Interviewer: The target is an antitoxin from Actinomycetes.

Target sequence: MGHQPPKGVQEAAQRARRWIDEGEAGDNFTDTGRERARQLANGEEVSDEVVKKMKNYFSRHAGDKDAEGFTQGGDGFPSPGRVAWDAWGGDPGERWVGTIDLDD

Starting nanobody, numbered sequentially along the chain: QLQLVESGGGLVQAGGSMRLSCAASGSISDLALGWHRQAPGKQRELVAAISLGGYYVDDSVKGRFTISRDNTKNTVYLQMNSLKVEDTAVYYCARLEYGYFYASYWGQGTQVTVSS

The predicted pose of the binder on its target:
Amino acid sequence: MGHQPPKGVQEAAQRARRWIDEGEAGDNFTDTGRERARQLANGEEVSDEVVKKMKNYFSRHAGDKDAEGFTQGGDGFPSPGRVAWDAWGGDPGERWVGTIDLDD
Amino acid sequence: QLQLVESGGGLVQAGGSMRLSCAASGSISDLALGWHRQAPGKQRELVAAISLGGYYVDDSVKGRFTISRDNTKNTVYLQMNSLKVEDTAVYYCARLEYGYFYASYWGQGTQVTVSS
């Protein structure tokens, strides 16, 4: 089953892509991260498997929101953690996948 | 500072097998480690990764490559079977973060050359 990313998710991923292209996350961003950001930024449907990965990511990394460089205006913004967060769909992505009920 | 040293590369005939090793300078039990490869003129691509949560193998090598680790030796292995000429590349071990989106450290790489 495919899930259409909402506009807010697309916008977060587009922001991450701009940062990656500008070198803000450094040269170490991976092909995996670039591809996920591209998929979400373009509004391409994602599978149940991807939704599961997004749910797991946001749950495990919620603490990153308090780290240096995560919040706009702080020193070191945007940190690798913030770029990755938005590449996964950002706060809109976290809310979105929280509304999707999957098996197990 | 974590160091990763790749070994096991070299020349092999198509259809052959080879095992790569990635030895870490410290504990790997809580880390995600993976192998990327880069062929000439191509971008670096994730081939396989392993963490506490499981493992990943790219579709292009599924059924031929297996990733494993030995936490007591701080080493990750990539077993490569049924090698093809298109597997020719420099293989890099990397420490991966943020769901494999970020490589915080790259090894120096080991050349794998598959001849016909």

All structures and binding effects here come from computation rather than measurement.

The first trial is F101P, in the binder's CDR3 loop. Phe101 rests against the target's Phe29, Thr32, Gly33, Arg36, Ala87 and Trp88, and its backbone hydrogen-bonds to Thr30. What does F101P do to binding?

Designer: It is predicted to weaken binding greatly, leaving no reliable pose. Proline lacks an amide hydrogen and restricts the backbone, so it probably disrupts the pairing with the target's Thr30.

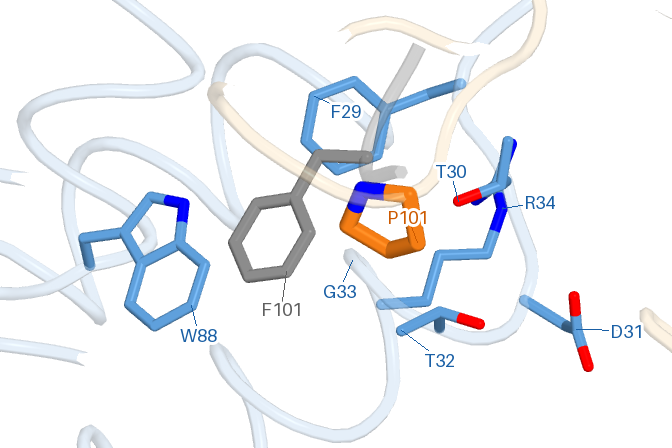
F101P is overlaid on the earlier pose, with the old side chain gray, the new one orange and target residues, including Phe29, Thr30 and Trp88, blue. Each close-up shows one of several predicted models, with close polar atoms joined by dashes; the text goes by what most predictions agree on, which may be fewer bonds.

Interviewer: The binder's Gly99, also in CDR3, only grazes the target's Tyr57 and Trp88. True or false: relative to the working design, still the starting sequence, G99W would favor binding.

Designer: False; it is expected to disfavor binding. The new contacts are uncertain, but a broad, rigid indole may be hard to accommodate here.

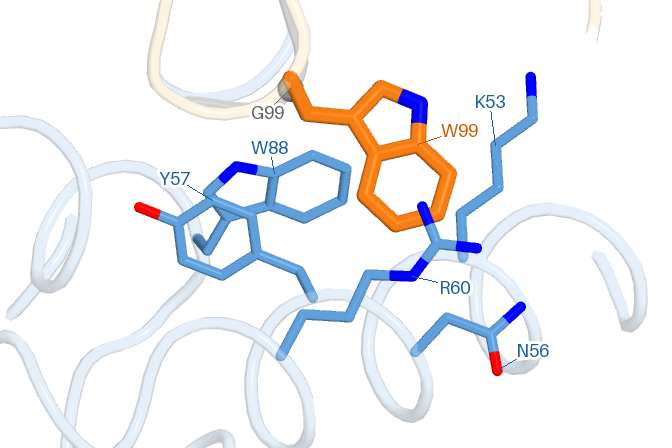
G99W is shown with target residues Lys53, Asn56, Tyr57, Arg60 and Trp88.

Interviewer: Next door, Tyr98 lies against the target's Pro80, Gly81 and Ala84, and its backbone hydrogen-bonds to Trp88. Is Y98I affinity-enhancing, affinity-reducing or affinity-neutral?

Designer: Strongly affinity-reducing in the prediction, with no dependable placement of the binder. Isoleucine branches near the backbone and may not reach along this target helix as the ring does.

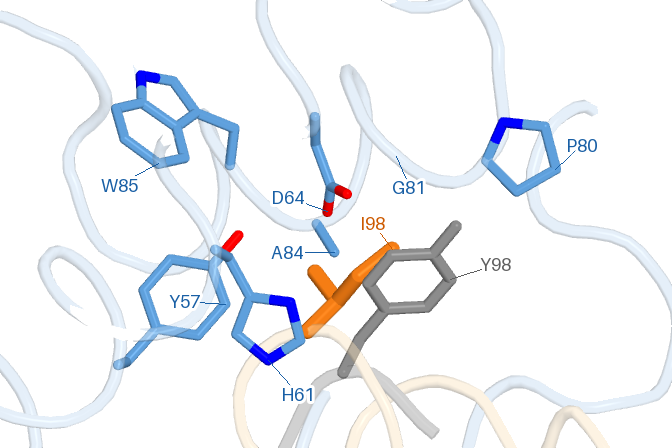
Y98I is shown with target residues Tyr57, His61, Pro80, Gly81 and Ala84.

Interviewer: Tyr102, further along CDR3, touches the target's Asn28, Phe29 and Pro80. What does Y102R do to binding?

Designer: It sharply weakens predicted binding, and the complex becomes uncertain. Aromatic rings sit well against proline and phenylalanine, so charged arginine is probably a poor substitute.

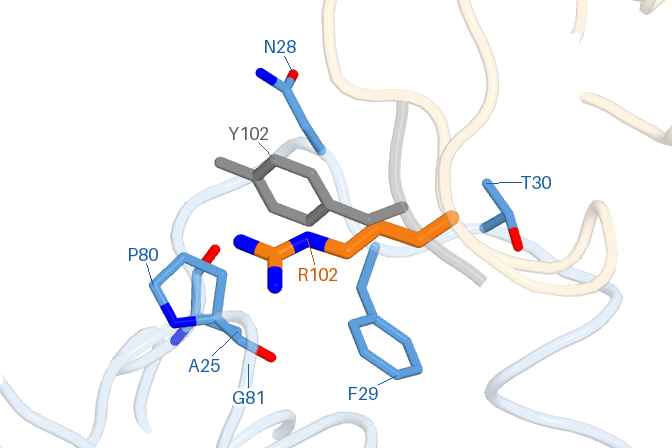
Y102R is overlaid on the earlier pose beside target residues Asn28, Phe29 and Pro80.

Interviewer: True or false: Y102K, replacing that same ring with lysine, would favor binding.

Designer: False; modelled binding is far weaker, without a trustworthy pose. Lysine likewise brings a charge and no aromatic face, and either could be the problem.

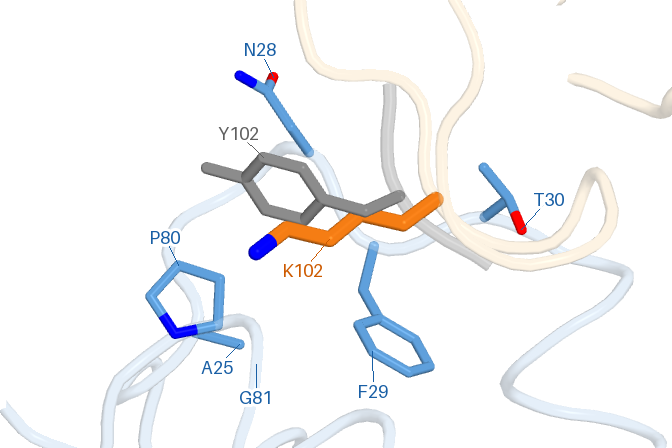
Y102K is overlaid on the earlier pose beside target residues Asn28, Phe29 and Pro80.

Interviewer: Y98G removes the binder's side chain from the target's Pro80, Gly81 and Ala84. How would you categorise it?

Designer: Affinity-reducing, by a large computed margin. No clear arrangement emerges, but glycine presumably gives up the packing and loosens the loop too.

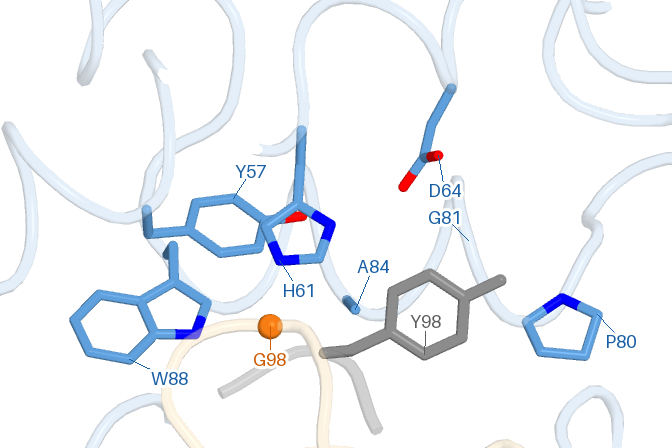
Y98G is shown with target residues His61, Pro80, Gly81, Ala84 and Trp88.

Interviewer: What does Y102D do, placing aspartate where the ring meets the target's Asn28, Phe29 and Pro80?

Designer: It greatly weakens predicted binding. The contacts cannot be read with confidence, though a short carboxylate would cover little of this patch and be costly to shield from water.

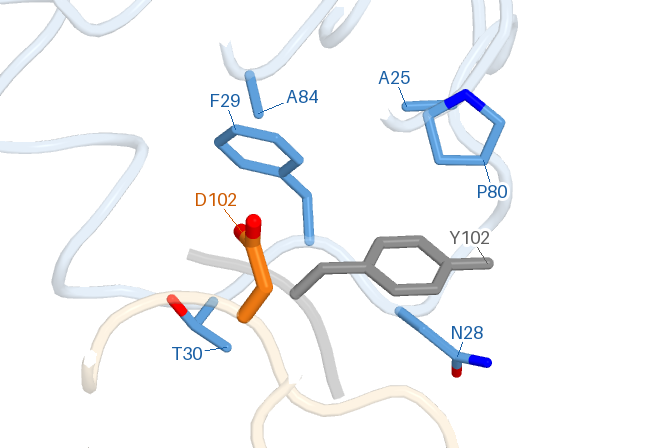
Y102D is overlaid on the earlier pose beside target residues Asn28, Phe29 and Pro80.

Interviewer: True or false: Y98V, offering valine to the target's Pro80, Gly81 and Ala84 in place of tyrosine, would favor binding.

Designer: False; it is expected to disfavor binding heavily, and the pose is unresolved. As with isoleucine, hydrophobicity without reach seems insufficient.

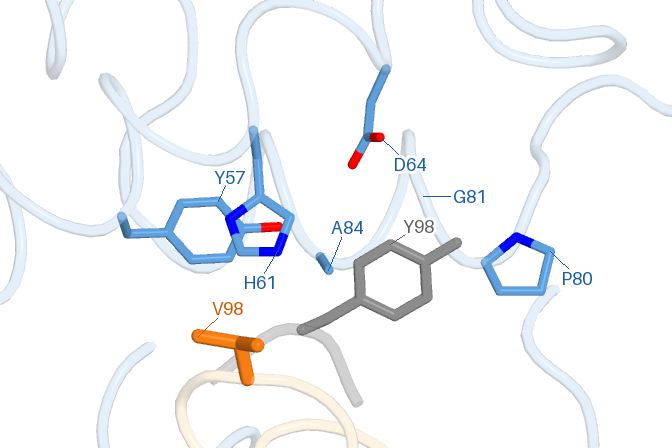
Y98V is overlaid on the earlier pose beside target residues Pro80, Gly81 and Ala84.

Interviewer: Categorise Y102S, which swaps the ring against the target's Asn28, Phe29 and Pro80 for a small side chain that still has a hydroxyl.

Designer: Severely affinity-reducing, as modelled, with no settled pose. Serine is neutral, so added charge cannot explain every loss at this position.

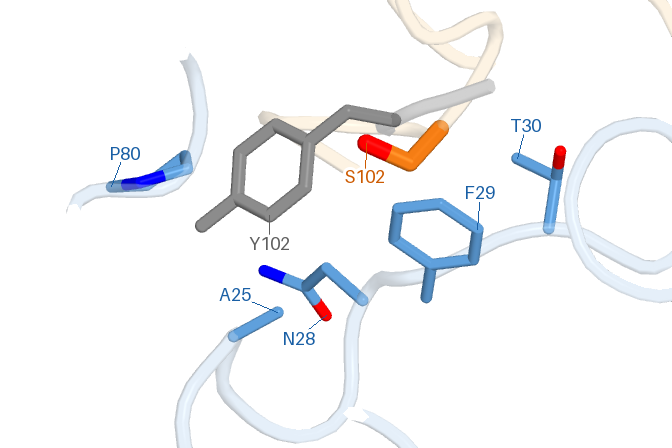
Y102S is overlaid on the earlier pose beside target residues Asn28, Phe29 and Pro80.

Interviewer: Ala103 in CDR3 hydrogen-bonds through its backbone to the target's Asn28. What does A103S do to binding?

Designer: Nothing notable; predicted binding holds about steady. Serine keeps those bonds, probably because they need no particular side chain. A backbone bond from the binder's framework Leu46 to the target's Asp31 disappears without evident cost. The working design keeps alanine.

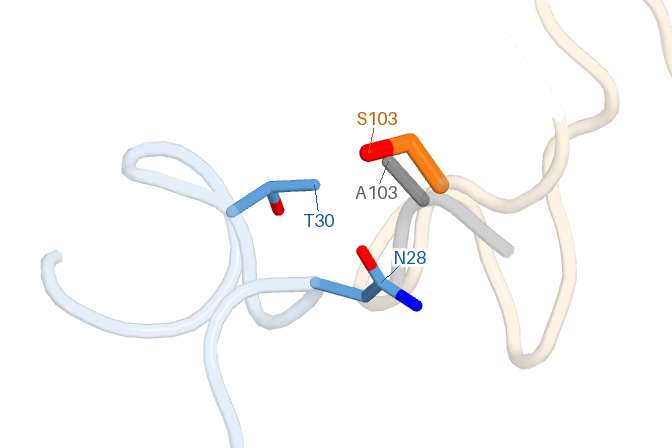
A103S is shown with target residues Asn28 and Thr30.

Interviewer: True or false: Y102Q, putting a neutral amide where tyrosine touches the target's Asn28, Phe29 and Pro80, would favor binding.

Designer: False; computed binding falls steeply, and no convincing complex forms. More length than serine is apparently not enough, which again points to the ring's packing.

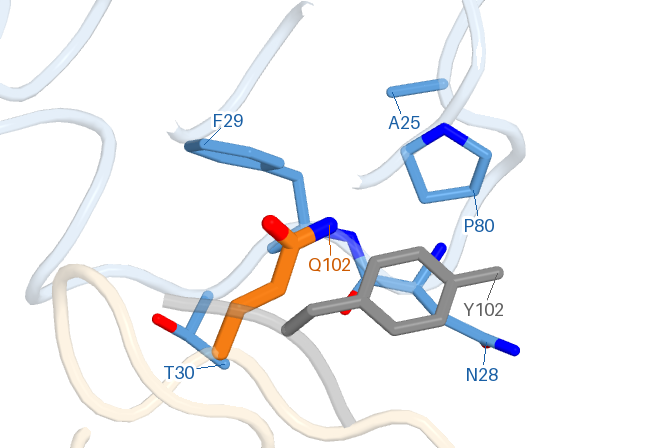
Y102Q is overlaid on the earlier pose beside target residues Asn28, Phe29 and Pro80.

Interviewer: Back to the binder's Phe101, which contacts the target's Phe29, Thr32, Gly33, Arg36, Ala87 and Trp88. How would you categorise F101V?

Designer: Affinity-enhancing in the prediction, so it enters the working design. Val101 keeps the backbone bonds to the target's Thr30 and nestles against Phe29, Gly33, Ala84 and Trp88. The binder's Tyr102 also gains a hydrogen bond to the target's Asn28. Compact valine favors an extended backbone, which may suit this pairing while preserving nonpolar contact.

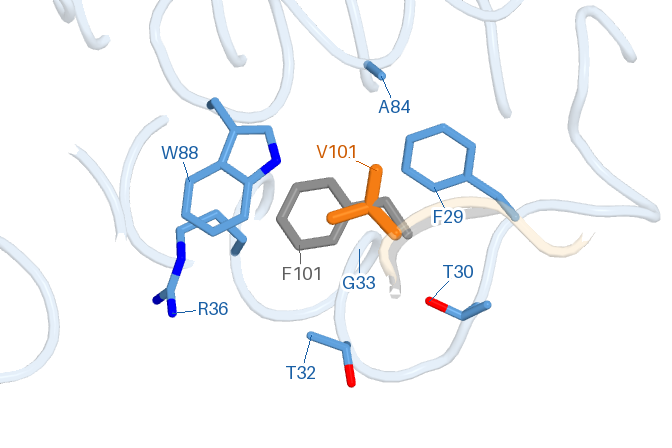
F101V is shown with target residues Phe29, Thr30, Gly33, Ala84 and Trp88.

Interviewer: In this design, the binder's Gly99 just brushes the target's Tyr57, His61 and Trp88. What does G99M do to binding?

Designer: It strengthens predicted binding and is carried forward. Met99 lies along the target helix bearing Lys53, Asn56 and Tyr57. A flexible chain can probably follow a surface that tryptophan cannot, although that trial had Phe101 nearby.

Other contacts shift too. The binder's Tyr98 gains contact with the target's His61 and a hydrogen bond to the Gly81 backbone, and framework His36 meets the target's Thr30. The binder's Val101 loses the target's Phe29, and Tyr102's new hydrogen bond goes.

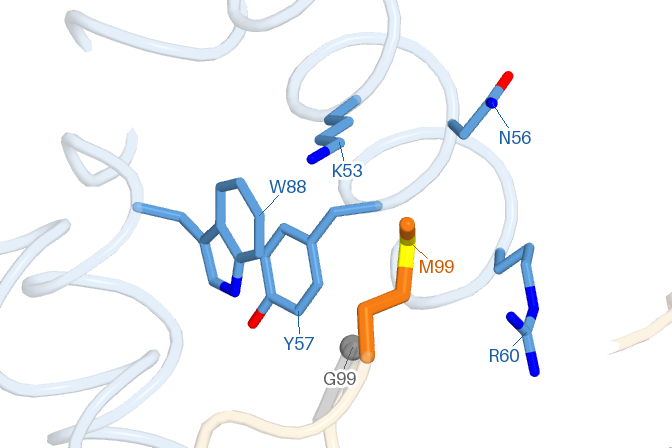
G99M is shown with target residues Lys53, Asn56, Tyr57, Arg60 and Trp88.

Interviewer: The binder's Tyr98 now touches the target's Tyr57, His61, Pro80, Gly81 and Ala84, with hydrogen bonds to Gly81 and Trp88. True or false: Y98M would favor binding.

Designer: False; it is predicted to disfavor binding, so tyrosine stays. On the target, methionine still reaches His61, Gly81 and Ala84 and keeps the backbone bond to Trp88, but loses Tyr57, Pro80 and the bond to Gly81. Elsewhere, the binder's Met99 gains the target's Trp88, while its His36 and Val101 lose the target's Thr30 and Ala84, respectively. Methionine seems to replace only part of what the ring and hydroxyl provide.

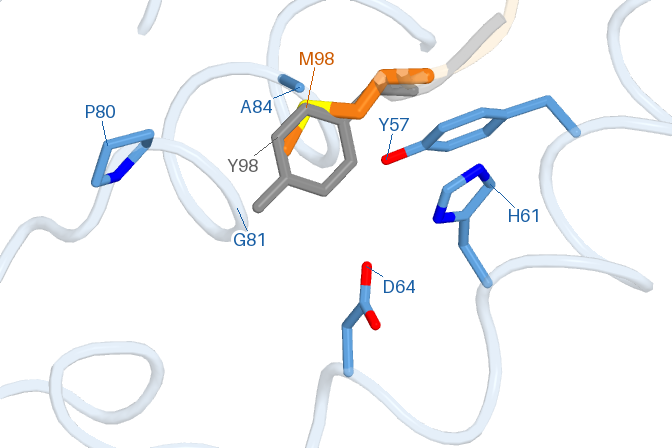
Y98M is shown with target residues Tyr57, His61, Pro80, Gly81 and Ala84.

Interviewer: Ser51, in the binder's CDR2, makes no lasting contact with the target. Categorise S51E.

Designer: Affinity-enhancing, as computed, and it joins the working design. Glu51 forms a salt bridge with the target's Arg60, which the binder's Met99 now touches too. Glutamate likely supplies the reach and charge that serine lacks.

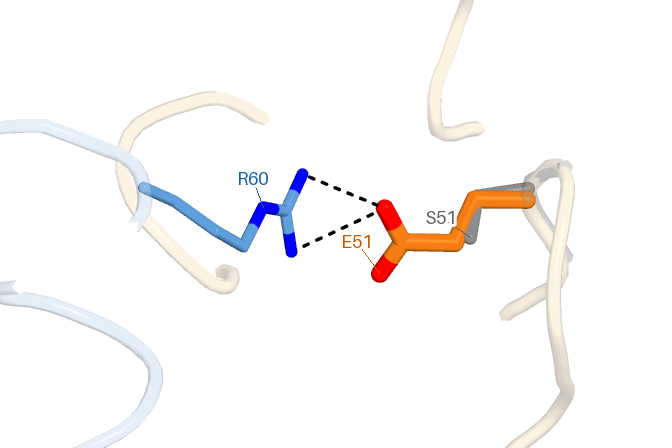
S51E is shown with target residue Arg60.

Interviewer: The binder's Val101 now sits against the target's Thr32, Gly33, Ala84 and Trp88, its backbone paired with Thr30. What does V101S do to binding?

Designer: It weakens modelled binding, so valine stays. Serine keeps the backbone bonds but loses the packing. The binder's Tyr98 also loses its bond to the target's Trp88, and Met99 its contact with the target's Arg60. This site appears to need a nonpolar side chain as well as backbone pairing.

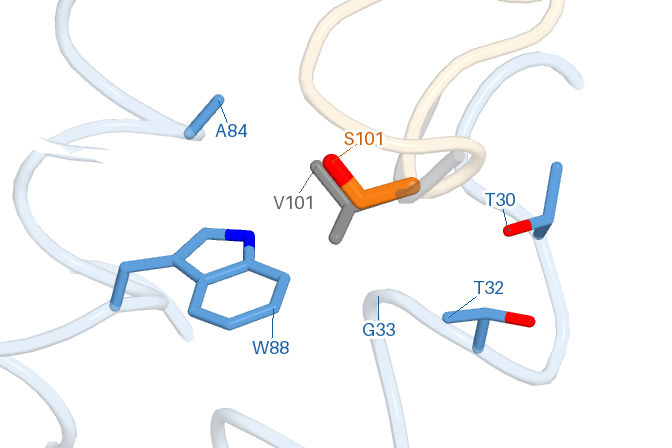
V101S is shown with target residues Thr30, Thr32, Gly33, Ala84 and Trp88.

Interviewer: Which design is best overall?

Designer: The one carrying S51E, G99M and F101V. It is predicted to bind far better than the start, with a confidently modelled interface.

Its sequence is: QLQLVESGGGLVQAGGSMRLSCAASGSISDLALGWHRQAPGKQRELVAAIELGGYYVDDSVKGRFTISRDNTKNTVYLQMNSLKVEDTAVYYCARLEYMYVYASYWGQGTQVTVSS

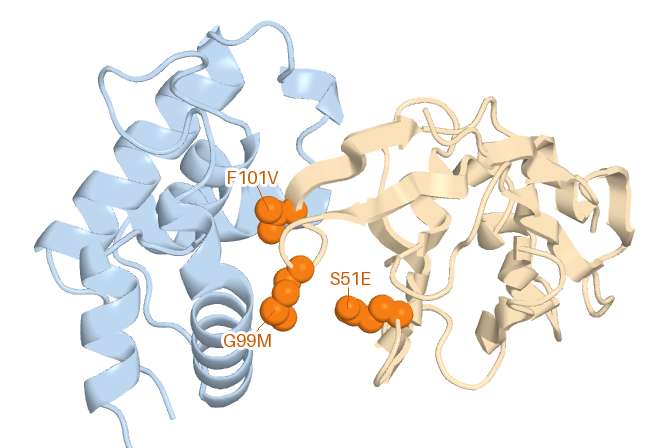
The whole final complex shows the target in pale blue, the binder in pale orange and the side chains that differ from the start as orange spheres.

Interviewer: What does this target want from a binder?

Designer: The predictions favor an interface carried by CDR3, with the backbones of binder residues 100, 101 and 103 bonded to the target's Thr30 and Asn28. Framework His36, Leu46 and Trp106 add contacts around the target's Asp27, Thr30 and Asp31, though no trial varies them.

For binder side chains, they favor tyrosine at 98 and 102, both against the target's Pro80, and compact, nonpolar valine at 101. Flexible methionine at 99 suits the target helix around Tyr57, and glutamate at 51 complements the target's Arg60.

They disfavor proline or serine at 101, tryptophan at 99, glycine or aliphatic replacements at 98, and trading the ring at 102 for a charged or polar chain.